The problem at this site is how to fit a nanobody against a mostly helical surface that mixes acidic, basic, small polar and aromatic side chains. The target is ribosome hibernation promoting factor from the FCB group of bacteria, possibly a single domain of it. Every structure here is computed, and each verdict on binding comes from a prediction about the interface, not an experiment.

Target sequence: MNINITSRHFRADEALKSYAETKISRLGKFFDGVVNCDVIFSPDHSKSNGSHKLVEIKLAVYNKILTAQETTDDYFKGIDKAVDKLEMQLKKFKEKLHHE

Starting nanobody: DVQLVESGGGSVQAGGSLRLSCAASGKNFEILFMGWFRQAPGKEREGVAAGIPDDGSTYYADSVKGRFTVSLDNAENTVYLQMNSLKPEDTALYYCAARVALSTSSGRRKFKTYWGQGTQVTVSS

Modelled complex:
């Protein structure tokens, strides 16, 4: 699985990137069909509650794209939440493939 | 506060092995993530290998897969990097970093990333 990380309007530090890579690599171990993953970190000032850090993760699985977005006060927290959402989507997708 | 202390760096000939360790010490903290990073002269610092104590997840850069092994000792808050089949291209200053949760006197948690001072690894041909 290829993992591409983009940060918009700031420079993500190496620890943040490595954390994302570590969490996302677990998804590839559970499901062989994951080919590519794009991670986007960006400021998001559309919310008034102080949660201004958007994490968006897009997984390419066979011919489909699975997406999760989380805006929180901490990019690390956003990664955790987005990966949890994607894990649930992958389990459902894998289940459908086995019930043909 | 948390302090990270790296050890195990040194000089070795190509094909040799080294083992790095990094111990986190302090009060009222929990390790969320520990990783190894390296910076060669004139290059940006890059991730090498990392682990998450909570679920045992690990990551390796493509350039070190099959040669390096990261392991965590959760009881000692220590991460290790076993480096085998070393190449001159592995020559760099190696850093440990940890993302931690800190408990304050008010009972609130703060999240912070700490970096070690680095340990030099030199691989001669």
């Amino acid at each position: 699985m290829n993992i591409n990380i983009t940060s918009r309007h700031f420079r993500a530090d190496e620890a943040l990137k490595s954390y994302a890579e570590t969490k996302i690599s677990r998804l590839g171990k559970f499901f062989d069909g994951v080919v590519n993953c794009d991670v986007i970190f960006s400021p998001d000032h559309s919310k008034s509650n102080g949660s201004h850090k958007l994490v968006e993760i897009k997984l390419a699985v066979y011919n489909k794209i699975l997406t999760a977005q989380e805006t929180t006060d901490d990019y690390f927290k956003g990664i955790d939440k987005a990966v949890d959402k994607l894990e649930m989507q992958l389990k459902k997708f894998k289940e459908k493939l086995h019930h043909e | 506060d948390v302090q990270l202390v790296e050890s195990g760096g040194g000089s070795v000939q190509a094909g040799g092995s080294l083992r790095l360790s990094c111990a986190a010490s302090g009060k009222n903290f929990e390790i969320l993530f520990m990783g190894w990073f390296r910076q060669a002269p004139g290059k940006e610092r890059e991730g090498v290998a990392a682990g998450i104590p909570d679920d045992g997840s690990t990551y390796y850069a493509d350039s070190v897969k099959g040669r390096f092994t990261v392991s965590l000792d959760n009881a000692e808050n220590t991460v290790y990097l076993q480096m085998n089949s070393l190449k001159p291209e592995d020559t760099a200053l190696y850093y440990c970093a940890a993302r931690v949760a800190l408990s304050t006197s008010s009972g609130r948690r703060k999240f912070k990333t700490y970096w070690g001072q680095g340990t030099q690894v030199t691989v001669s041909s």

Residues are numbered sequentially along each chain. Every substitution is in the nanobody and is judged against the parent sequence, the best design up to that round.

## Round 1: position 59

Q: What does Tyr59Ile do in CDR2?

A: It is predicted to impair binding severely. Tyr59 rests against target Glu21 and Thr22, whereas the variant cannot be placed reliably on the target. Isoleucine branches close to the backbone, which may suit this spot poorly.

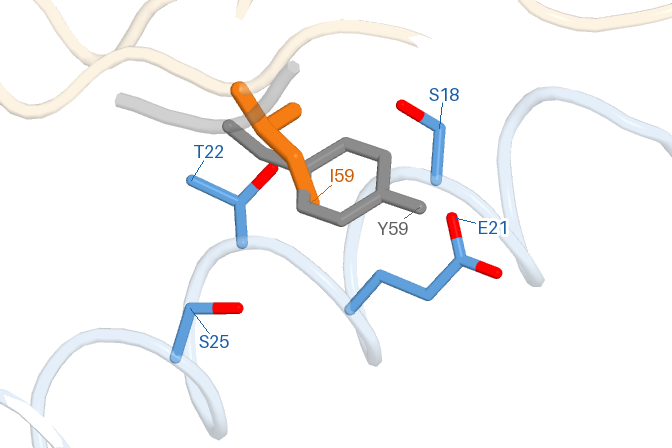
Tyr59Ile near target Glu21 and Thr22, with the old side chain gray, the new one orange and target residues blue. Throughout, dashed lines are the polar contacts of just the one model drawn; the text follows the consensus of the predictions, so the two can differ.

## Round 2: position 52

Q: How does Ile52Leu, also in CDR2, fare?

A: By the model, the variant is more likely to bind. Leucine keeps isoleucine's contacts with target Thr22 and Lys23 and adds Arg26, which also gains a salt bridge from binder Asp54. Moving the branch outward probably fits the hydrocarbon stems of these basic residues better. Leu52 enters the parent sequence.

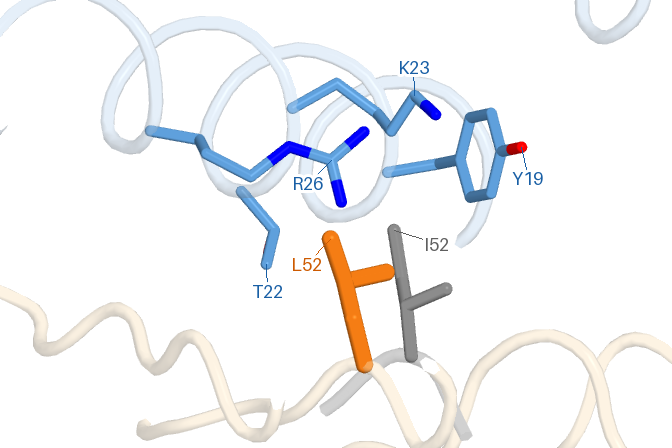
Ile52Leu beside target Thr22, Lys23 and Arg26.

## Round 3: positions 50 and 57

Q: What follows from Ala50Trp + Ser57Met in CDR2?

A: Predicted binding is greatly impaired. In the parent, Ala50 only grazes target Ser18 and Thr22, and Ser57 lies against Arg26. The variant has no dependable docked structure. Tryptophan may crowd the helix, but either substitution could be responsible.

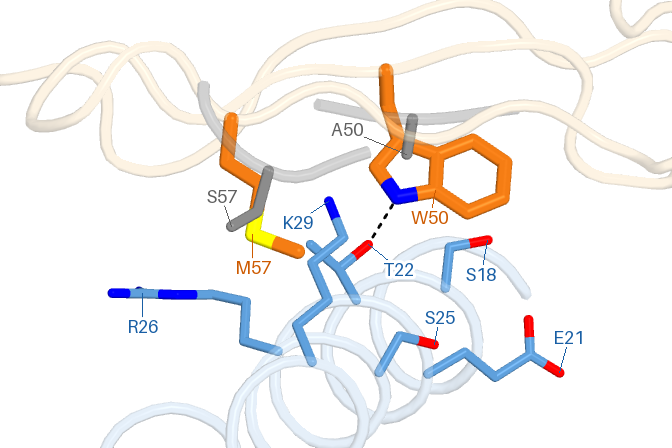
Ala50Trp + Ser57Met with target Ser18, Thr22 and Arg26.

## Round 4: position 99

Q: What is the effect of Arg99Phe in CDR3?

A: The model finds this design far less likely to bind. Arg99 forms a salt bridge with target Asp74 and leans on Phe76. Phenylalanine could in principle meet that ring but cannot pair with the acid, which may be why no convincing complex emerges.

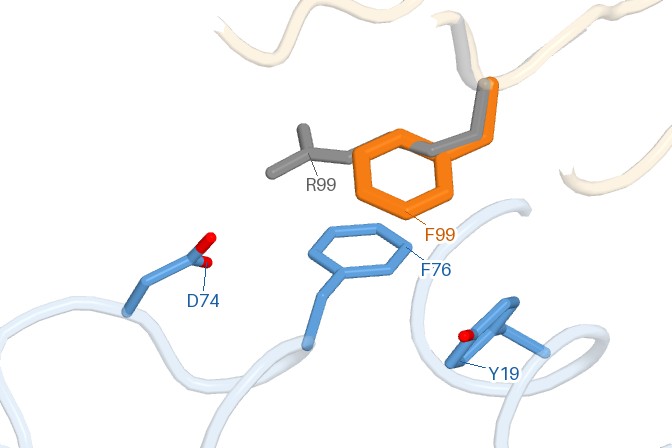
Arg99Phe overlaid on the parent's pose, near target Asp74 and Phe76.

## Round 5: position 59

Q: How does Tyr59Arg compare with the parent sequence?

A: Predicted binding is about unchanged. Arginine still covers target Glu21 and Thr22, adding a salt bridge to Glu21 and a hydrogen bond to Ser25. Meanwhile, framework Arg45 loses its packing and salt bridge with target Glu14, so gains and losses may cancel. Tyr59 stays.

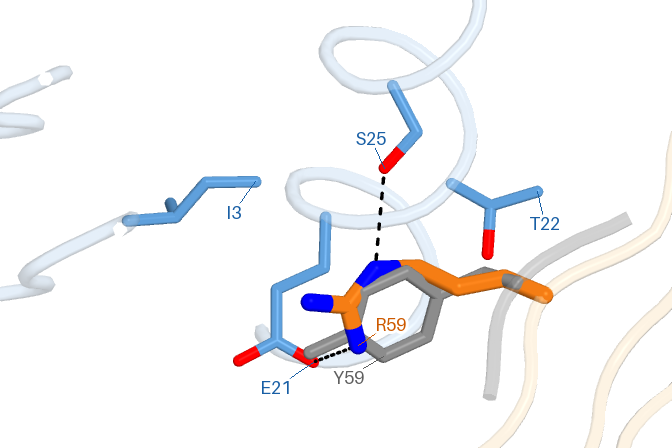
Tyr59Arg beside target Glu21, Thr22 and Ser25.

## Round 6: positions 52 and 59

Q: What happens with Leu52Ala + Tyr59Asp?

A: The pair is predicted to impair binding badly, and the docking becomes uncertain. Alanine offers little to replace leucine's packing on target Thr22, Lys23 and Arg26, while aspartate brings negative charge to where tyrosine meets Glu21. Either could be costly.

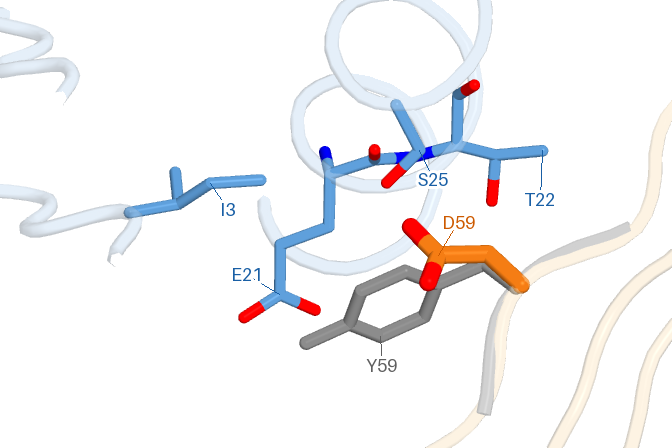
Tyr59Asp overlaid on the parent's pose, near target Glu21 and Thr22.

## Round 7: positions 50 and 55

Q: What does Ala50Asn + Asp55Pro do in CDR2?

A: This variant is much less likely to bind, by the model. Asn50 turns a glancing contact into a hydrogen bond with target Ser18. However, Asp55 packs and forms a salt bridge with target Arg26, and proline keeps no lasting contact. That loss plausibly dominates, though the substitutions are not tested separately.

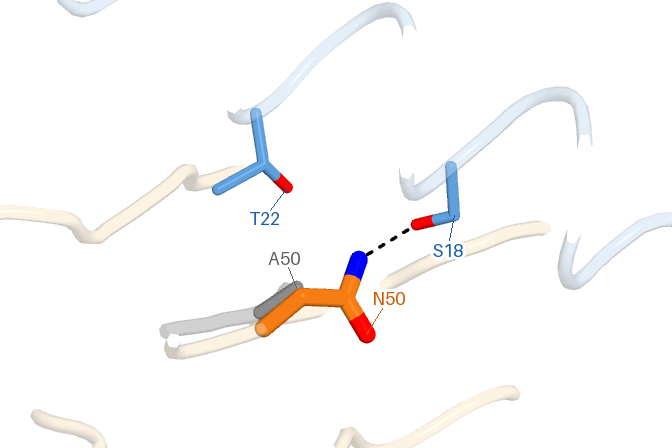
Ala50Asn beside target Ser18 and Thr22.

## Round 8: positions 52 and 59

Q: How does Leu52Tyr + Tyr59Ser fare?

A: The prediction is a large impairment of binding, with no trustworthy arrangement of the chains. Tyrosine may be too bulky for leucine's place among target Thr22, Lys23 and Arg26, or serine too small to cover Glu21 and Thr22.

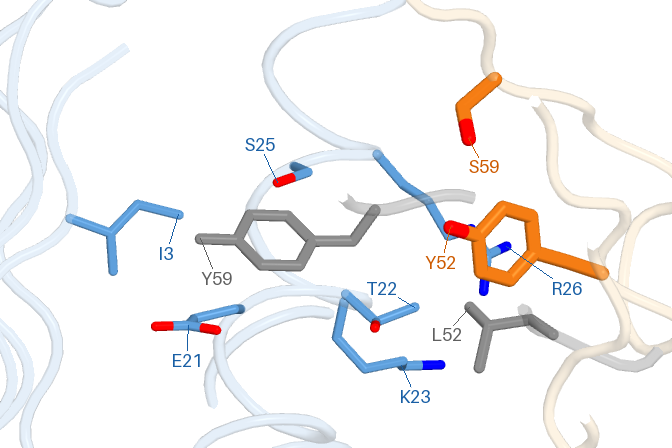
Leu52Tyr + Tyr59Ser with target Glu21, Thr22, Lys23 and Arg26.

## Round 9: position 57

Q: What comes of Ser57Asp?

A: Binding becomes far less likely in the model. Ser57 touches target Arg26, so an acid might seem suitable, yet the variant finds no reliable placement. The contacts leave this unexplained, although a third carboxylate near binder Asp54 and Asp55 could disturb the loop.

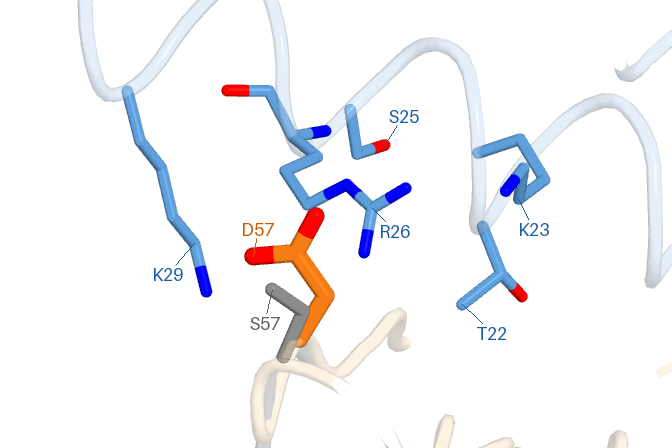
Ser57Asp overlaid on the parent's pose, near target Arg26 and Lys29.

## Round 10: position 99

Q: What does Arg99Glu do?

A: It is predicted to impair binding sharply, leaving no credible complex. Glutamate would face target Asp74 with a like charge where arginine makes a salt bridge. Together with Arg99Phe, this suggests that the positive charge matters.

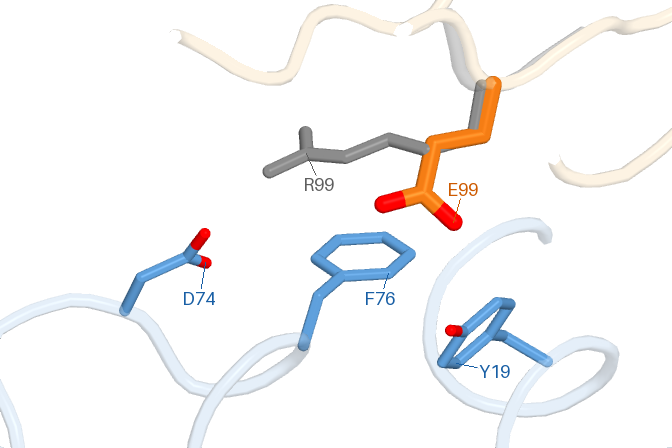
Arg99Glu overlaid on the parent's pose, near target Asp74 and Phe76.

## Round 11: positions 33 and 57

Q: What is the result of Phe33His + Ser57Tyr, in CDR1 and CDR2?

A: Together they are predicted to improve binding. His33 retains phenylalanine's packing on target Ser18 and Tyr19 and adds Thr22, with a hydrogen bond. Where serine meets only target Arg26, Tyr57 also spans Thr22, Ser25 and Lys29 and hydrogen-bonds to the Ser25 backbone. Binder Tyr59 now reaches Ser25, though Arg45 loses its salt bridge to target Glu14.

Rings with polar groups seem to suit this hydroxyl-rich helix, but neither can claim the gain alone. Both join the parent sequence.

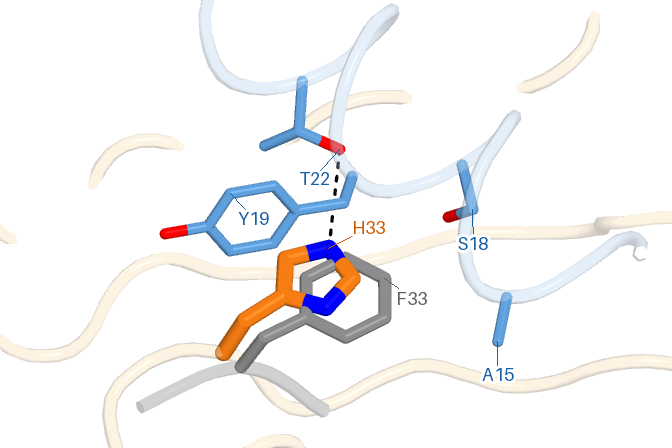
Phe33His beside target Ser18, Tyr19 and Thr22.

## Round 12: position 112

Q: How does Lys112Leu in CDR3 fare?

A: The design is more likely to bind, by the model. Neither side chain holds a persistent contact with the target, although binder His33 gains a hydrogen bond to target Ser18. The effect is presumably indirect, perhaps through the shape of CDR3. Leu112 is carried forward.

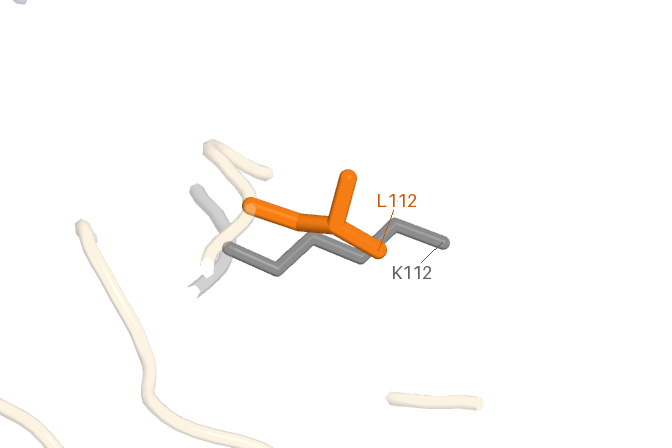
Lys112Leu, with no target residue close enough to be drawn.

## Round 13: position 59

Q: What does Tyr59Leu do?

A: It leaves predicted binding much the same. Leucine lies against target Glu21, Thr22 and Ser25 just as tyrosine does, so a ring appears unnecessary. The contrast with isoleucine points to shape, although that test used an earlier parent. Tyr59 is retained.

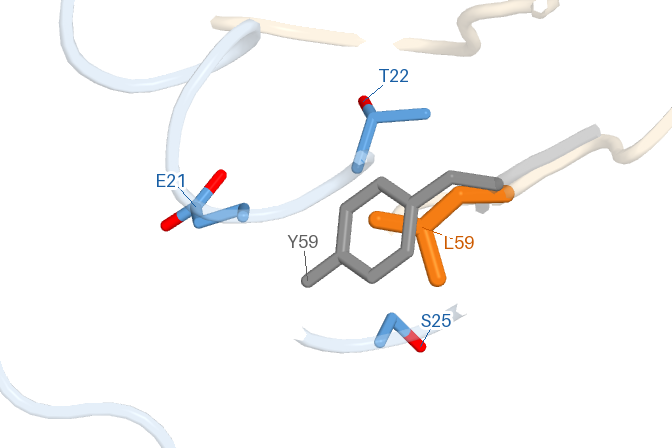
Tyr59Leu beside target Glu21, Thr22 and Ser25.

## Round 14: position 57

Q: What is the effect of Tyr57Thr?

A: The variant is about as likely to bind as its parent, by the model. Threonine gives up target Thr22 and the hydrogen bonds to Ser25, but still touches Ser25, Arg26 and Lys29, and hydrogen-bonds to Lys29.

Elsewhere, binder Arg45 regains its salt bridge with target Glu14, Asp55 makes a backbone hydrogen bond with target Lys29, and Tyr59 trades packing on target Ser25 for a hydrogen bond to Glu21. These shifts seem to balance, and Tyr57 remains.

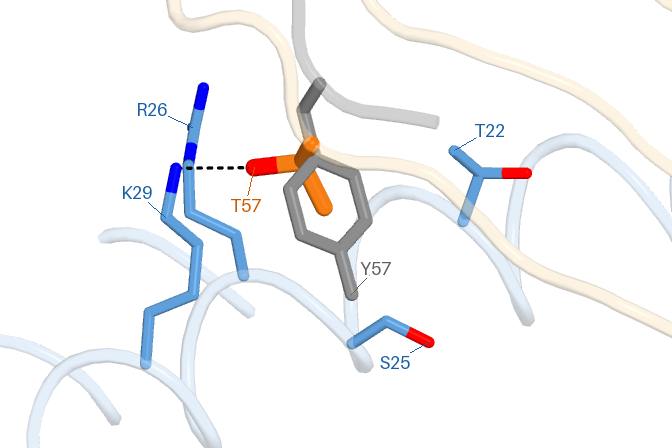
Tyr57Thr with target Thr22, Ser25, Arg26 and Lys29.

## Round 15: position 52

Q: What happens with Leu52Arg?

A: Modelled binding is heavily impaired, and no well-defined complex forms. Leucine sits against target Thr22, Lys23 and Arg26, so arginine would bring a positive charge up to two others. Repulsion is a likely cause.

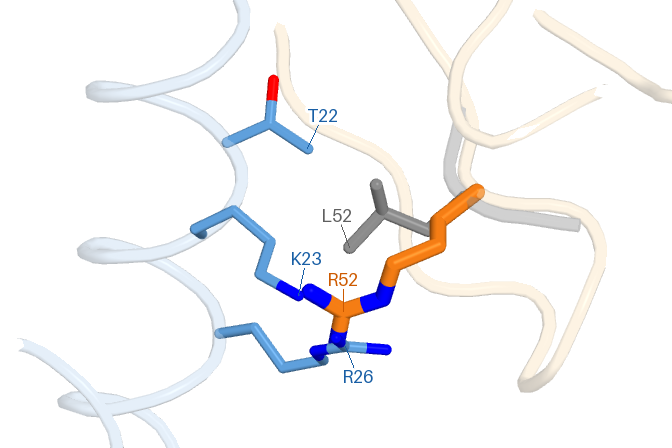
Leu52Arg overlaid on the parent's pose, near target Thr22, Lys23 and Arg26.

## Round 16: positions 50 and 59

Q: How does Ala50Met + Tyr59Lys fare?

A: The model rates it far less likely to bind. Met50 packs on target Ser18 and Thr22, which alanine only brushes, while Lys59 keeps Glu21 but loses Thr22 and Ser25. Binder His33 loses both hydrogen bonds and its packing on target Ser18. Methionine may displace it, though lysine could share the blame.

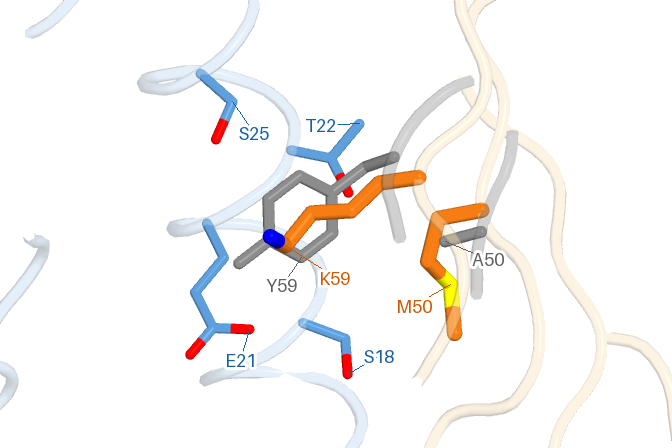
Ala50Met + Tyr59Lys with target Ser18, Glu21, Thr22 and Ser25.

## What the target wants

The best design carries Phe33His + Ile52Leu + Ser57Tyr + Lys112Leu. It has a confidently modelled interface and is predicted to be far more likely to bind than the starting nanobody.

Best sequence: DVQLVESGGGSVQAGGSLRLSCAASGKNFEILHMGWFRQAPGKEREGVAAGLPDDGYTYYADSVKGRFTVSLDNAENTVYLQMNSLKPEDTALYYCAARVALSTSSGRRKFLTYWGQGTQVTVSS

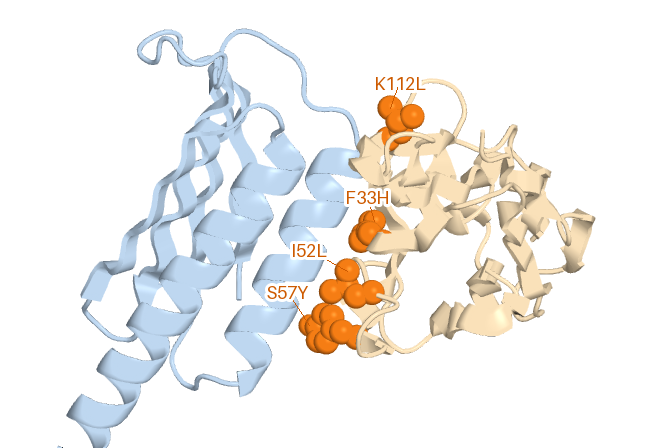
The whole final complex, with the target pale blue, the binder pale orange and side chains that differ from the start as orange spheres.

Along the target helix, the predictions favor leucine at binder position 52 against Thr22, Lys23 and Arg26, with binder Asp54 and Asp55 pairing with Arg26. They favor His33, hydrogen-bonded to target Ser18 and Thr22, in combination with tyrosine or threonine at 57. Position 59 accepts tyrosine, leucine or arginine over target Glu21 and Thr22.

Beyond the helix, they favor Arg99 facing target Asp74 and Phe76, and leucine over lysine at 112, away from the interface. Framework Phe37, Arg45 and Trp115 cover the target's Glu14 to Ser18 stretch, and binder Glu44 pairs with target Arg11, though none of these is varied.

The predictions argue against arginine at 52, aspartate at 57, isoleucine at 59, and phenylalanine or glutamate at 99. Enlarging Ala50 or putting proline at 55 also looks risky, but that evidence comes only from paired substitutions.